The target is ribonuclease H from Ehrlichia chaffeensis.

Target sequence: MKDELNKVVIYTDGACSGNPGPGGWAAVLLFDDNEKTICGNDSDTTNNRMELTAVIEALKLLKVAYNVDLYTDSVYVKDGITLWIRKWKVNGWKTANKMPVKNLELWLELDSLANFHKVTWYWVRAHVGDLYNQKADMLARSQIVR

Starting minibinder sequence: QHLTAAERNAREIQDLLRKLRRRAPTNATAARLLPRVEEIARKLPPGSSISELMAAASRRFSSDDFEFLHEVQESP

This is the structural model for those sequences.
């Protein structure tokens, strides 16, 4: 039953100085009365890789299945989850040009984690009013090392 | 770099357009999408992020075209 799992609210963000370039990622996890943050960086990455990494690392932190409300402003994550993964599973993870999809290893890991947990996705607009999305953004940007 | 958020946002959008312009002479999809992305960028409020531009493009483009746009965004 959906209501039998523990609940968490997660906000994620990724950032990159140059694209490709040095990047950072962050997640804010809200359990009942507790808040946890995780973050990291990569010296040679892309914004979309950092967005994916933030989600992956947040879900990996959860040792058992959760009801997850996950908030991101990444259209790339939204499009992957809602459109592309279904197509990719059928076509062997290839683009329209028959090349391997970009970030394949991250997409495979994300798909596995999203099936292990019970994730509800919320797509938020960047720069609009959500304090935890802004906190995740500031943390991700703070991780960028040149 | 001492770029404001608005300056970073503008730079990211211009980088995408530059990547599309560079590809347009030899890539039919880039040539077709470039003017449509330019129009979206012109209609956005000043200071809009690349994420807002991509969201607007998502509503207008096919999934294959939008996947291509993401690939361009993430390329040198």
């Amino acid at each position: 039953m959906k209501d039998e799992l523990n609940k968490v609210v997660i906000y994620t963000d990724g950032a990159c100085s140059g694209n490709p370039g040095p990047g950072g990622w962050a997640a804010v996890l809200l359990f009942d009365d507790n808040e946890k943050t995780i973050c990291g960086n990569d010296s040679d990455t892309t914004n979309n890789r950092m967005e994916l990494t933030a989600v992956i690392e947040a879900l990996k932190l959860l040792k058992v299945a959760y009801n997850v409300d996950l908030y991101t402003d990444s259209v790339y994550v939204k499009d992957g989850i809602t459109l592309w993964i279904r197509k990719w599973k059928v076509n062997g993870w290839k683009t329209a040009n028959k090349m391997p999809v970009k970030n394949l290893e991250l997409w495979l890991e994300l798909d596995s984690l999203a099936n292990f947990h019970k994730v509800t996705w919320y797509w938020v607009r960047a720069h609009v009013g959500d304090l935890y999305n802004q906190k995740a953004d500031m943390l991700a940007r703070s991780q960028i090392v040149r | 770099q001492h770029l404001t958020a608005a300056e970073r946002n503008a730079r990211e959008i211009q980088d995408l357009l530059r990547k599309l312009r560079r590809r347009a002479p030899t890539n039919a999809t880039a040539a077709r999408l470039l003017p449509r992305v330019e129009e979206i960028a012109r209609k956005l409020p000043p200071g809009s992020s690349i994420s807002e531009l991509m969201a607007a493009a998502s509503r207008r483009f096919s999934s294959d075209d939008f996947e291509f746009l993401h690939e361009v965004q993430e390329s040198p």

All structures and binding effects described here are computed predictions, and none has been measured.

## Variant 1: Q73L

In the Q73L variant, the binder's predicted hold on the target is about the same as that of the starting design, our first reference. Q73, on binder helix 4, only grazes target N19 and N48. Leucine still grazes N19, and binder S63 gains a hydrogen bond to target W84. Such light contact probably leaves little to lose, and the reference stays.

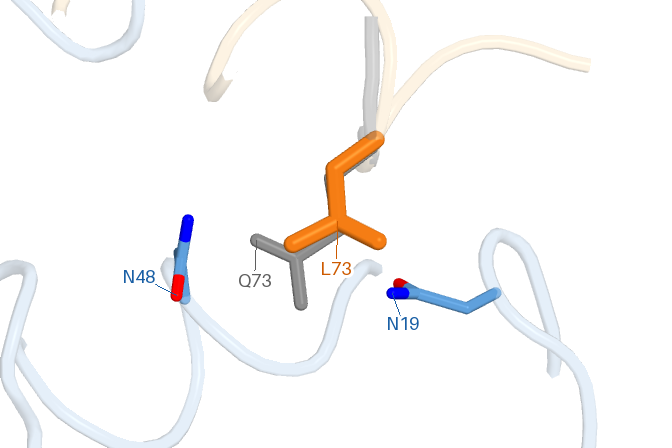
Q73L beside target N19 and N48, with the old side chain gray, the new one orange and target residues blue. Throughout, dashed lines are the polar contacts of just the one model drawn; a bond that most other predictions lack is treated as absent in the text.

## Variant 2: N9L

When N9L is applied, binding is predicted to weaken. N9, on binder helix 1, makes only glancing contact with target H127, yet with leucine the complex cannot be modelled reliably. That faint contact does not explain the loss. N9 is kept.

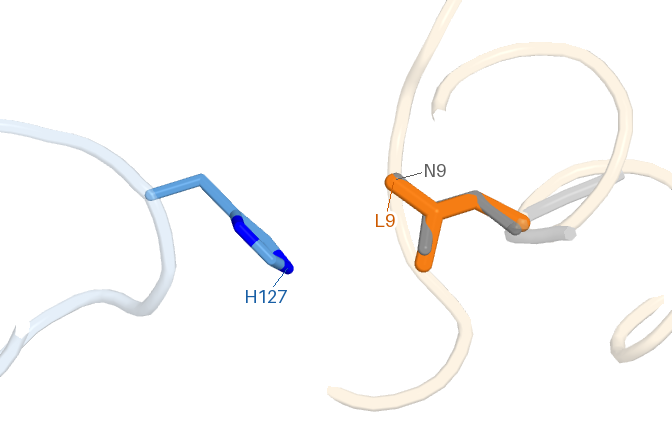
The N9L replacement near target H127.

## Variant 3: S51F

Against the reference, the S51F variant is predicted to bind far more weakly. S51, on binder helix 3, hydrogen bonds to the backbone of target D73. Phenylalanine lacks the hydroxyl and may be too bulky here, although the variant yields no trustworthy binding arrangement in which to check. Serine stays.

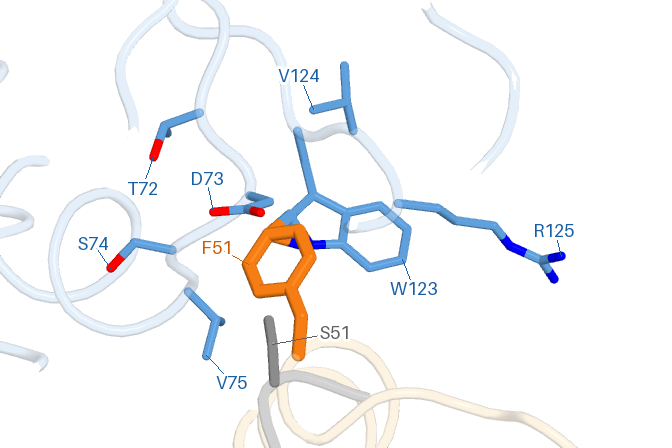
S51F among target D73, S74, V75, W123 and R125.

## Variant 4: E74D

E74D in the binder is expected to raise affinity greatly. On helix 4, E74 hydrogen bonds to target N19, T46 and the backbone of N48, while resting against T46 and N48. Aspartate keeps these partners, but its bond to N48 is no longer to the backbone. It carries the same charge on a chain one carbon shorter, which probably seats the carboxylate better among these polar groups. This variant becomes the reference.

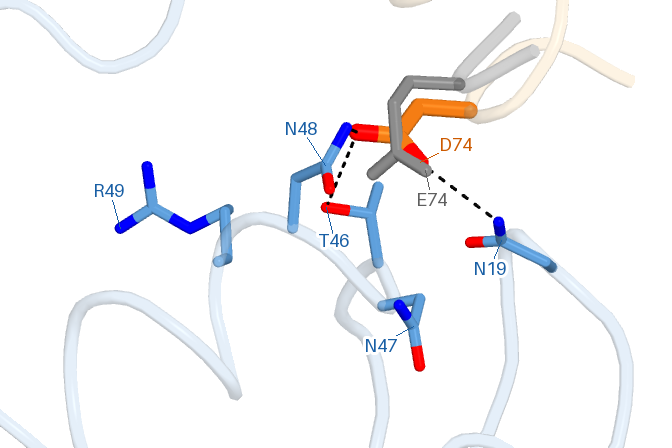
E74D with target N19, T46, N47, N48 and R49.

## Variant 5: E52R

There is reason to expect that E52R makes binding much weaker. E52, on binder helix 3, lies against target R125 and forms a salt bridge with it. Arginine puts a positive charge beside another, likely turning attraction into repulsion. Binder R8 also loses its packing against target R141, while binder S63 gains a hydrogen bond to target W84. The replacement is dropped.

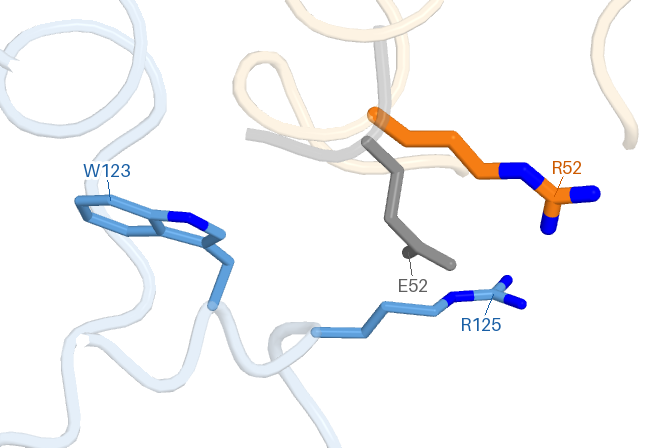
E52R beside target W123 and R125.

## Variant 6: E52I

Checked computationally, E52I looks like a large downgrade. The salt bridge to target R125 disappears, and isoleucine finds no lasting partner. Binder M54 also loses contact with target V75, though binder S63 bonds to target W84. Since isoleucine is uncharged, losing the attraction appears costly even without repulsion. E52 remains.

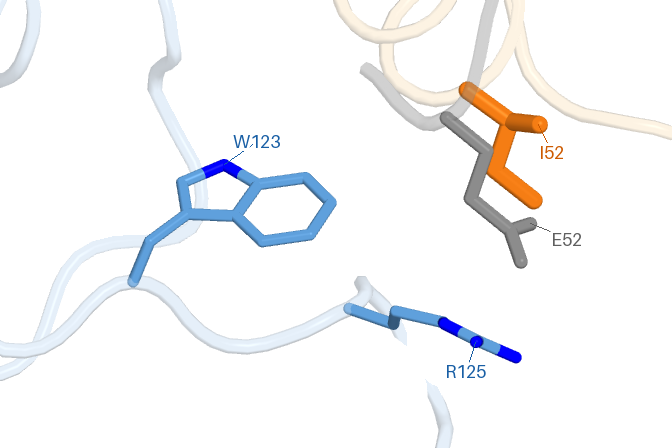
E52I near target W123 and R125.

## Variant 7: S51L

In the S51L variant, the binder's modelled hold is far weaker. In the current reference, S51 hydrogen bonds to both target W123 and the backbone of target D73. Leucine touches D73 but can make neither bond. Binder R8 and E52 also lose their packing against target R141 and R125, respectively. Together with S51F, this suggests a site suited to a small polar side chain, and serine is retained.

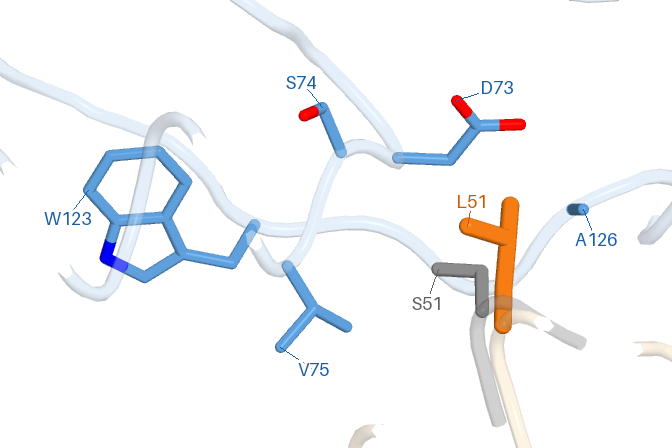
S51L among target D73, S74, V75, W123 and A126.

## Variant 8: E52Y

With E52Y applied, binding is expected to weaken sharply. Tyrosine still lies against target R125, as glutamate does, but forms no salt bridge. Packing alone therefore seems a poor substitute for the negative charge, and the reference is unchanged.

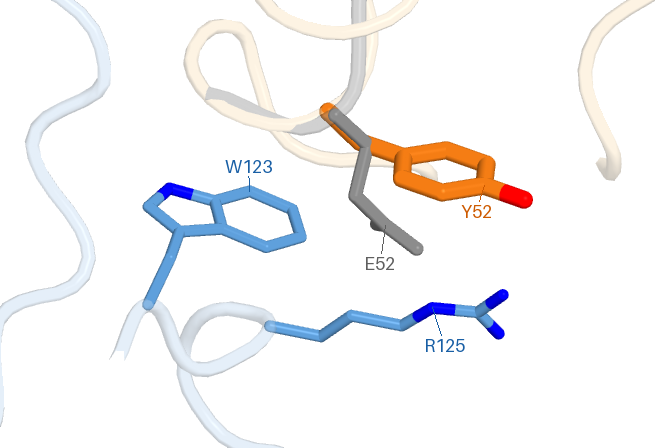
E52Y alongside target W123 and R125.

## Variant 9: E52Q

Compared with the reference, E52Q is predicted to bind much more weakly. Glutamine gives up the contact with target R125 and only brushes target A126, while binder S63 bonds to target W84. This is a useful comparison: glutamine is nearly the shape of glutamate but neutral, so charge is the likely difference. E52 stays.

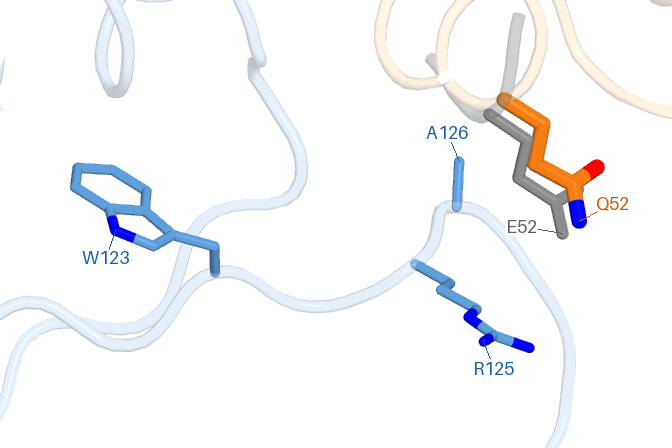
E52Q with target W123, R125 and A126.

## Variant 10: A55I

A55I is expected to lower affinity substantially. A55, on binder helix 3, sits against target W123, whereas isoleucine meets target V75. Binder E52 loses its packing against target R125, and binder S58 its hydrogen bond to target D79. The larger, branched side chain may disturb how the whole helix sits. Alanine is kept.

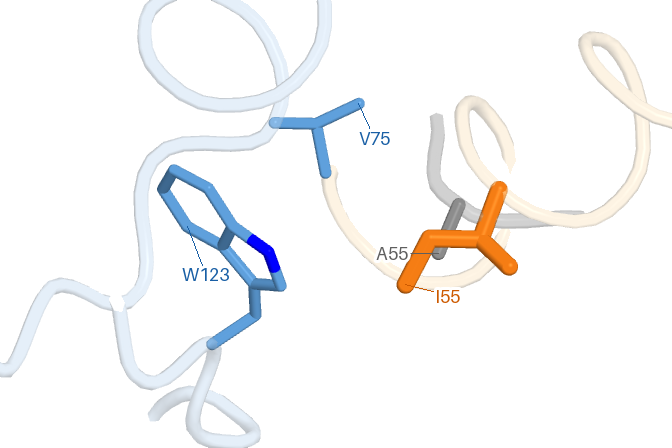
A55I beside target V75 and W123.

## Variant 11: E71Q

The prediction for E71Q is much weaker binding. At this position on binder helix 4, both side chains rest against target K102, though binder E52 loses its packing against target R125. Removing a negative charge near a lysine could cost attraction, but no salt bridge is seen there, so the contacts do not fully explain the drop. E71 remains.

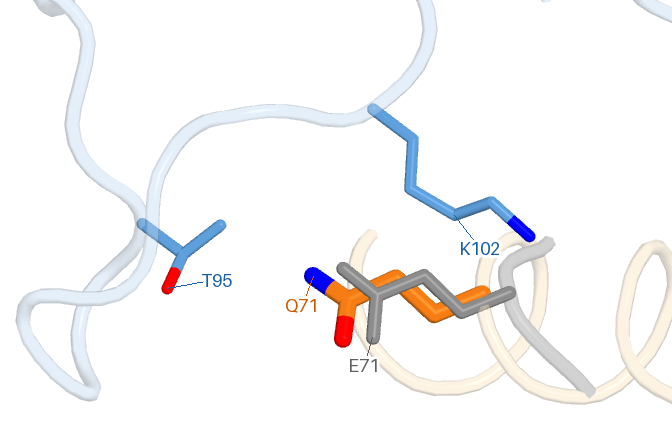
E71Q near target T95 and K102.

## Variant 12: E67I

In the calculations, E67I looks like an upgrade. E67, on binder helix 4, forms a salt bridge with target K87 and both touches and hydrogen bonds to target W88. Isoleucine instead settles against target W84. Binder M54, S58 and D64 also lose their respective interactions with target V75, D79 and K87. A nonpolar side chain against tryptophan apparently outweighs these losses, and this variant becomes the reference.

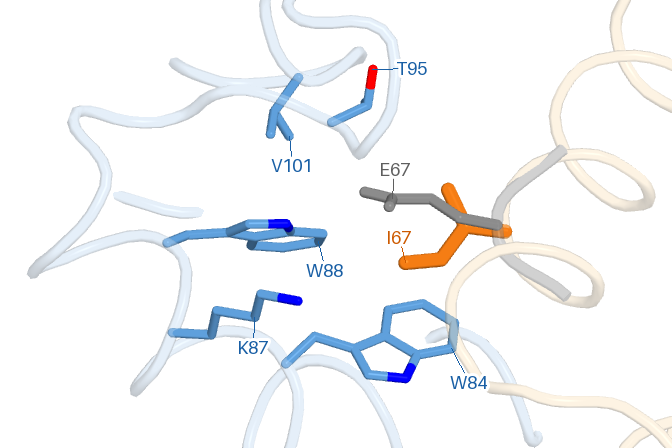
E67I among target W84, K87, W88, T95 and V101.

## Variant 13: I67S

In the I67S variant, the computed hold on the target is far weaker. Serine still touches target W84, but is small and polar, so it probably covers the ring less well. Binder S58 and D64 regain their bonds to target D79 and K87, while binder R8 and A55 lose packing against target R141 and W123. Isoleucine stays.

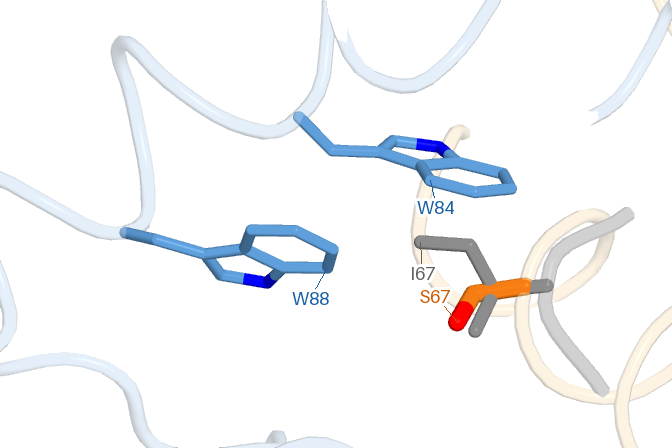
I67S beside target W84 and W88.

## Variant 14: D74I

When D74I is applied, predicted binding weakens greatly. Aspartate hydrogen bonds to target N19, T46 and N48, whereas isoleucine makes no stable contact, and the binder adopts a different pose. This polar cluster may therefore help fix the binder's orientation. D74 is retained.

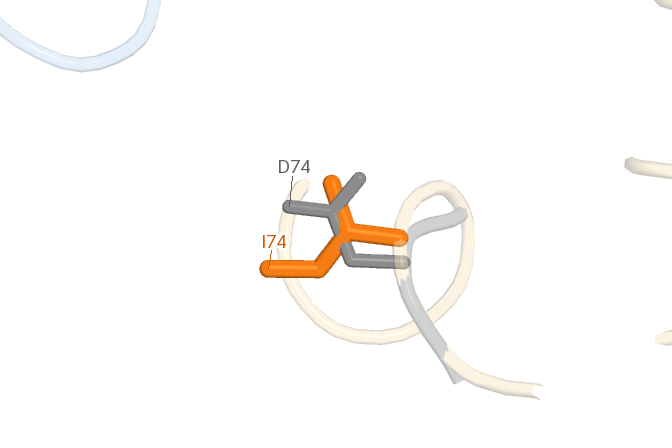
D74I, with the old binder laid onto the new pose and no target residue close enough to draw.

## Variant 15: E52D

The E52D variant and the reference are predicted to bind about equally. Aspartate preserves the salt bridge to target R125 and also lies against it, while binder S58 regains its bond to target D79. Position 52 thus seems to need a negative charge but to accept either length. With no clear gain, the reference keeps glutamate.

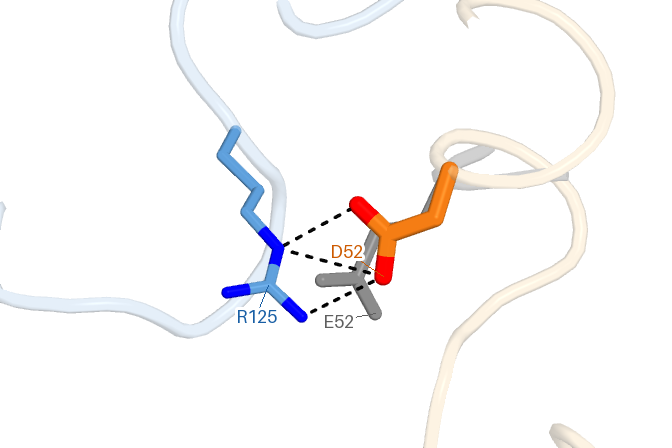
E52D next to target R125.

## Variant 16: I67Y

I67Y in the binder is expected to lower affinity. Tyrosine keeps the contact with target W84, reaches target W88 and T95, and hydrogen bonds to the backbone of target K102. Binder M54, S58 and D64 regain interactions too. These additions do not explain the decline, a reminder that more contacts need not mean a better fit. I67 stays.

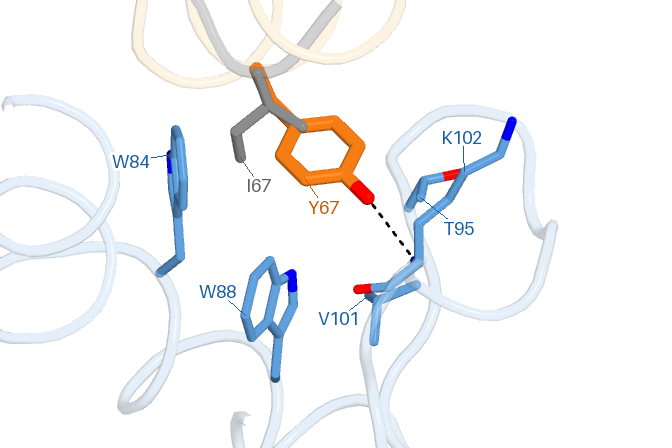
I67Y among target W84, W88, T95, V101 and K102.

## Variant 17: F66M

There is reason to expect that F66M makes binding stronger. F66, on binder helix 4, presses against target V75 and W84, while methionine only skims W84. Binder S51 and S58 gain hydrogen bonds to target W123 and D79, and binder M54 meets V75, although binder H70 loses a bond to target N48. Exchanging a rigid ring for a flexible chain may let helix 3 settle more closely. This variant becomes the reference.

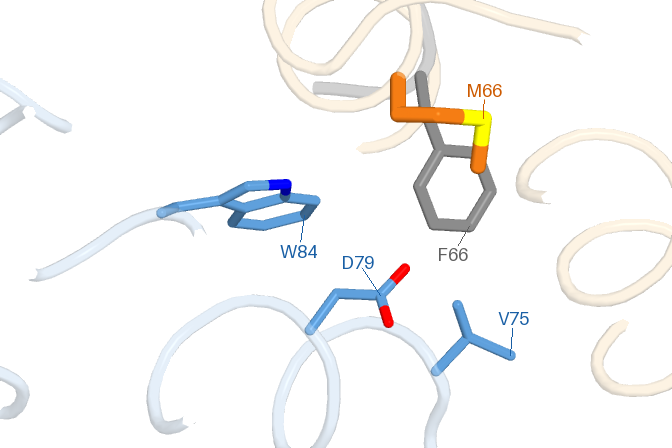
F66M with target V75, D79 and W84.

## Variant 18: R8A

Computationally, R8A looks like a wash. R8, on binder helix 1, touches target R141, bringing like charges together, and alanine has no persistent contact. Lost packing and relieved repulsion may roughly cancel. The reference keeps R8.

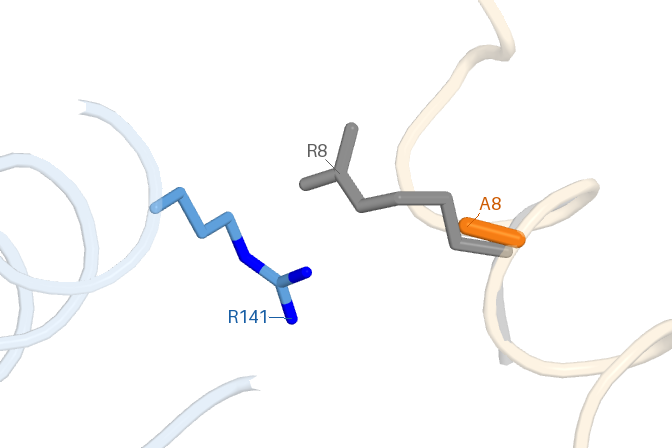
R8A near target R141.

## The overall best design

The best design carries E74D, E67I and F66M, and is predicted to bind far better than the start, with a confidently modelled interface.

Final sequence: QHLTAAERNAREIQDLLRKLRRRAPTNATAARLLPRVEEIARKLPPGSSISELMAAASRRFSSDDMIFLHEVQDSP

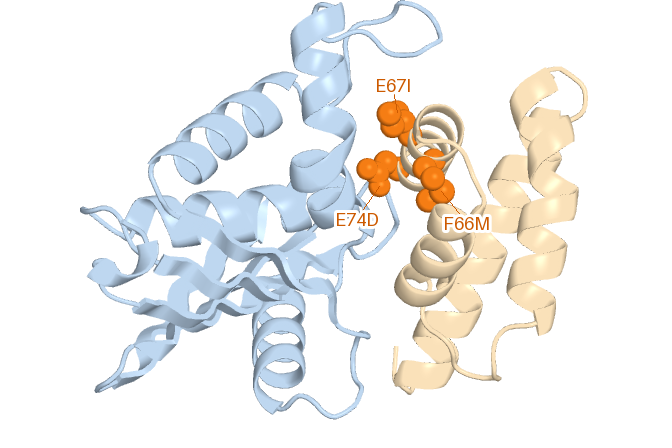
The whole final complex, with the target pale blue, the binder pale orange and side chains that differ from the start as orange spheres.

## What this target wants

The predictions favor an interface carried by binder helices 3 and 4. On helix 4, they favor aspartate at 74 for hydrogen bonding to target N19, T46 and N48, and isoleucine at 67 against target W84 and W88. Glutamate is preferred to glutamine at 71, beside target K102. Methionine is preferred to phenylalanine at 66, perhaps for the contacts it allows elsewhere.

On helix 3, they favor serine at 51 for bonding to target D73 and W123, either acidic residue at 52 to pair with target R125, and a small alanine at 55 against W123. Binder positions 8 and 73 tolerate the replacements tried.

The predictions argue against bulky nonpolar side chains at binder positions 51 and 55, removal of the negative charge at 52, 71 or 74, serine or tyrosine in place of isoleucine at 67, and leucine at 9.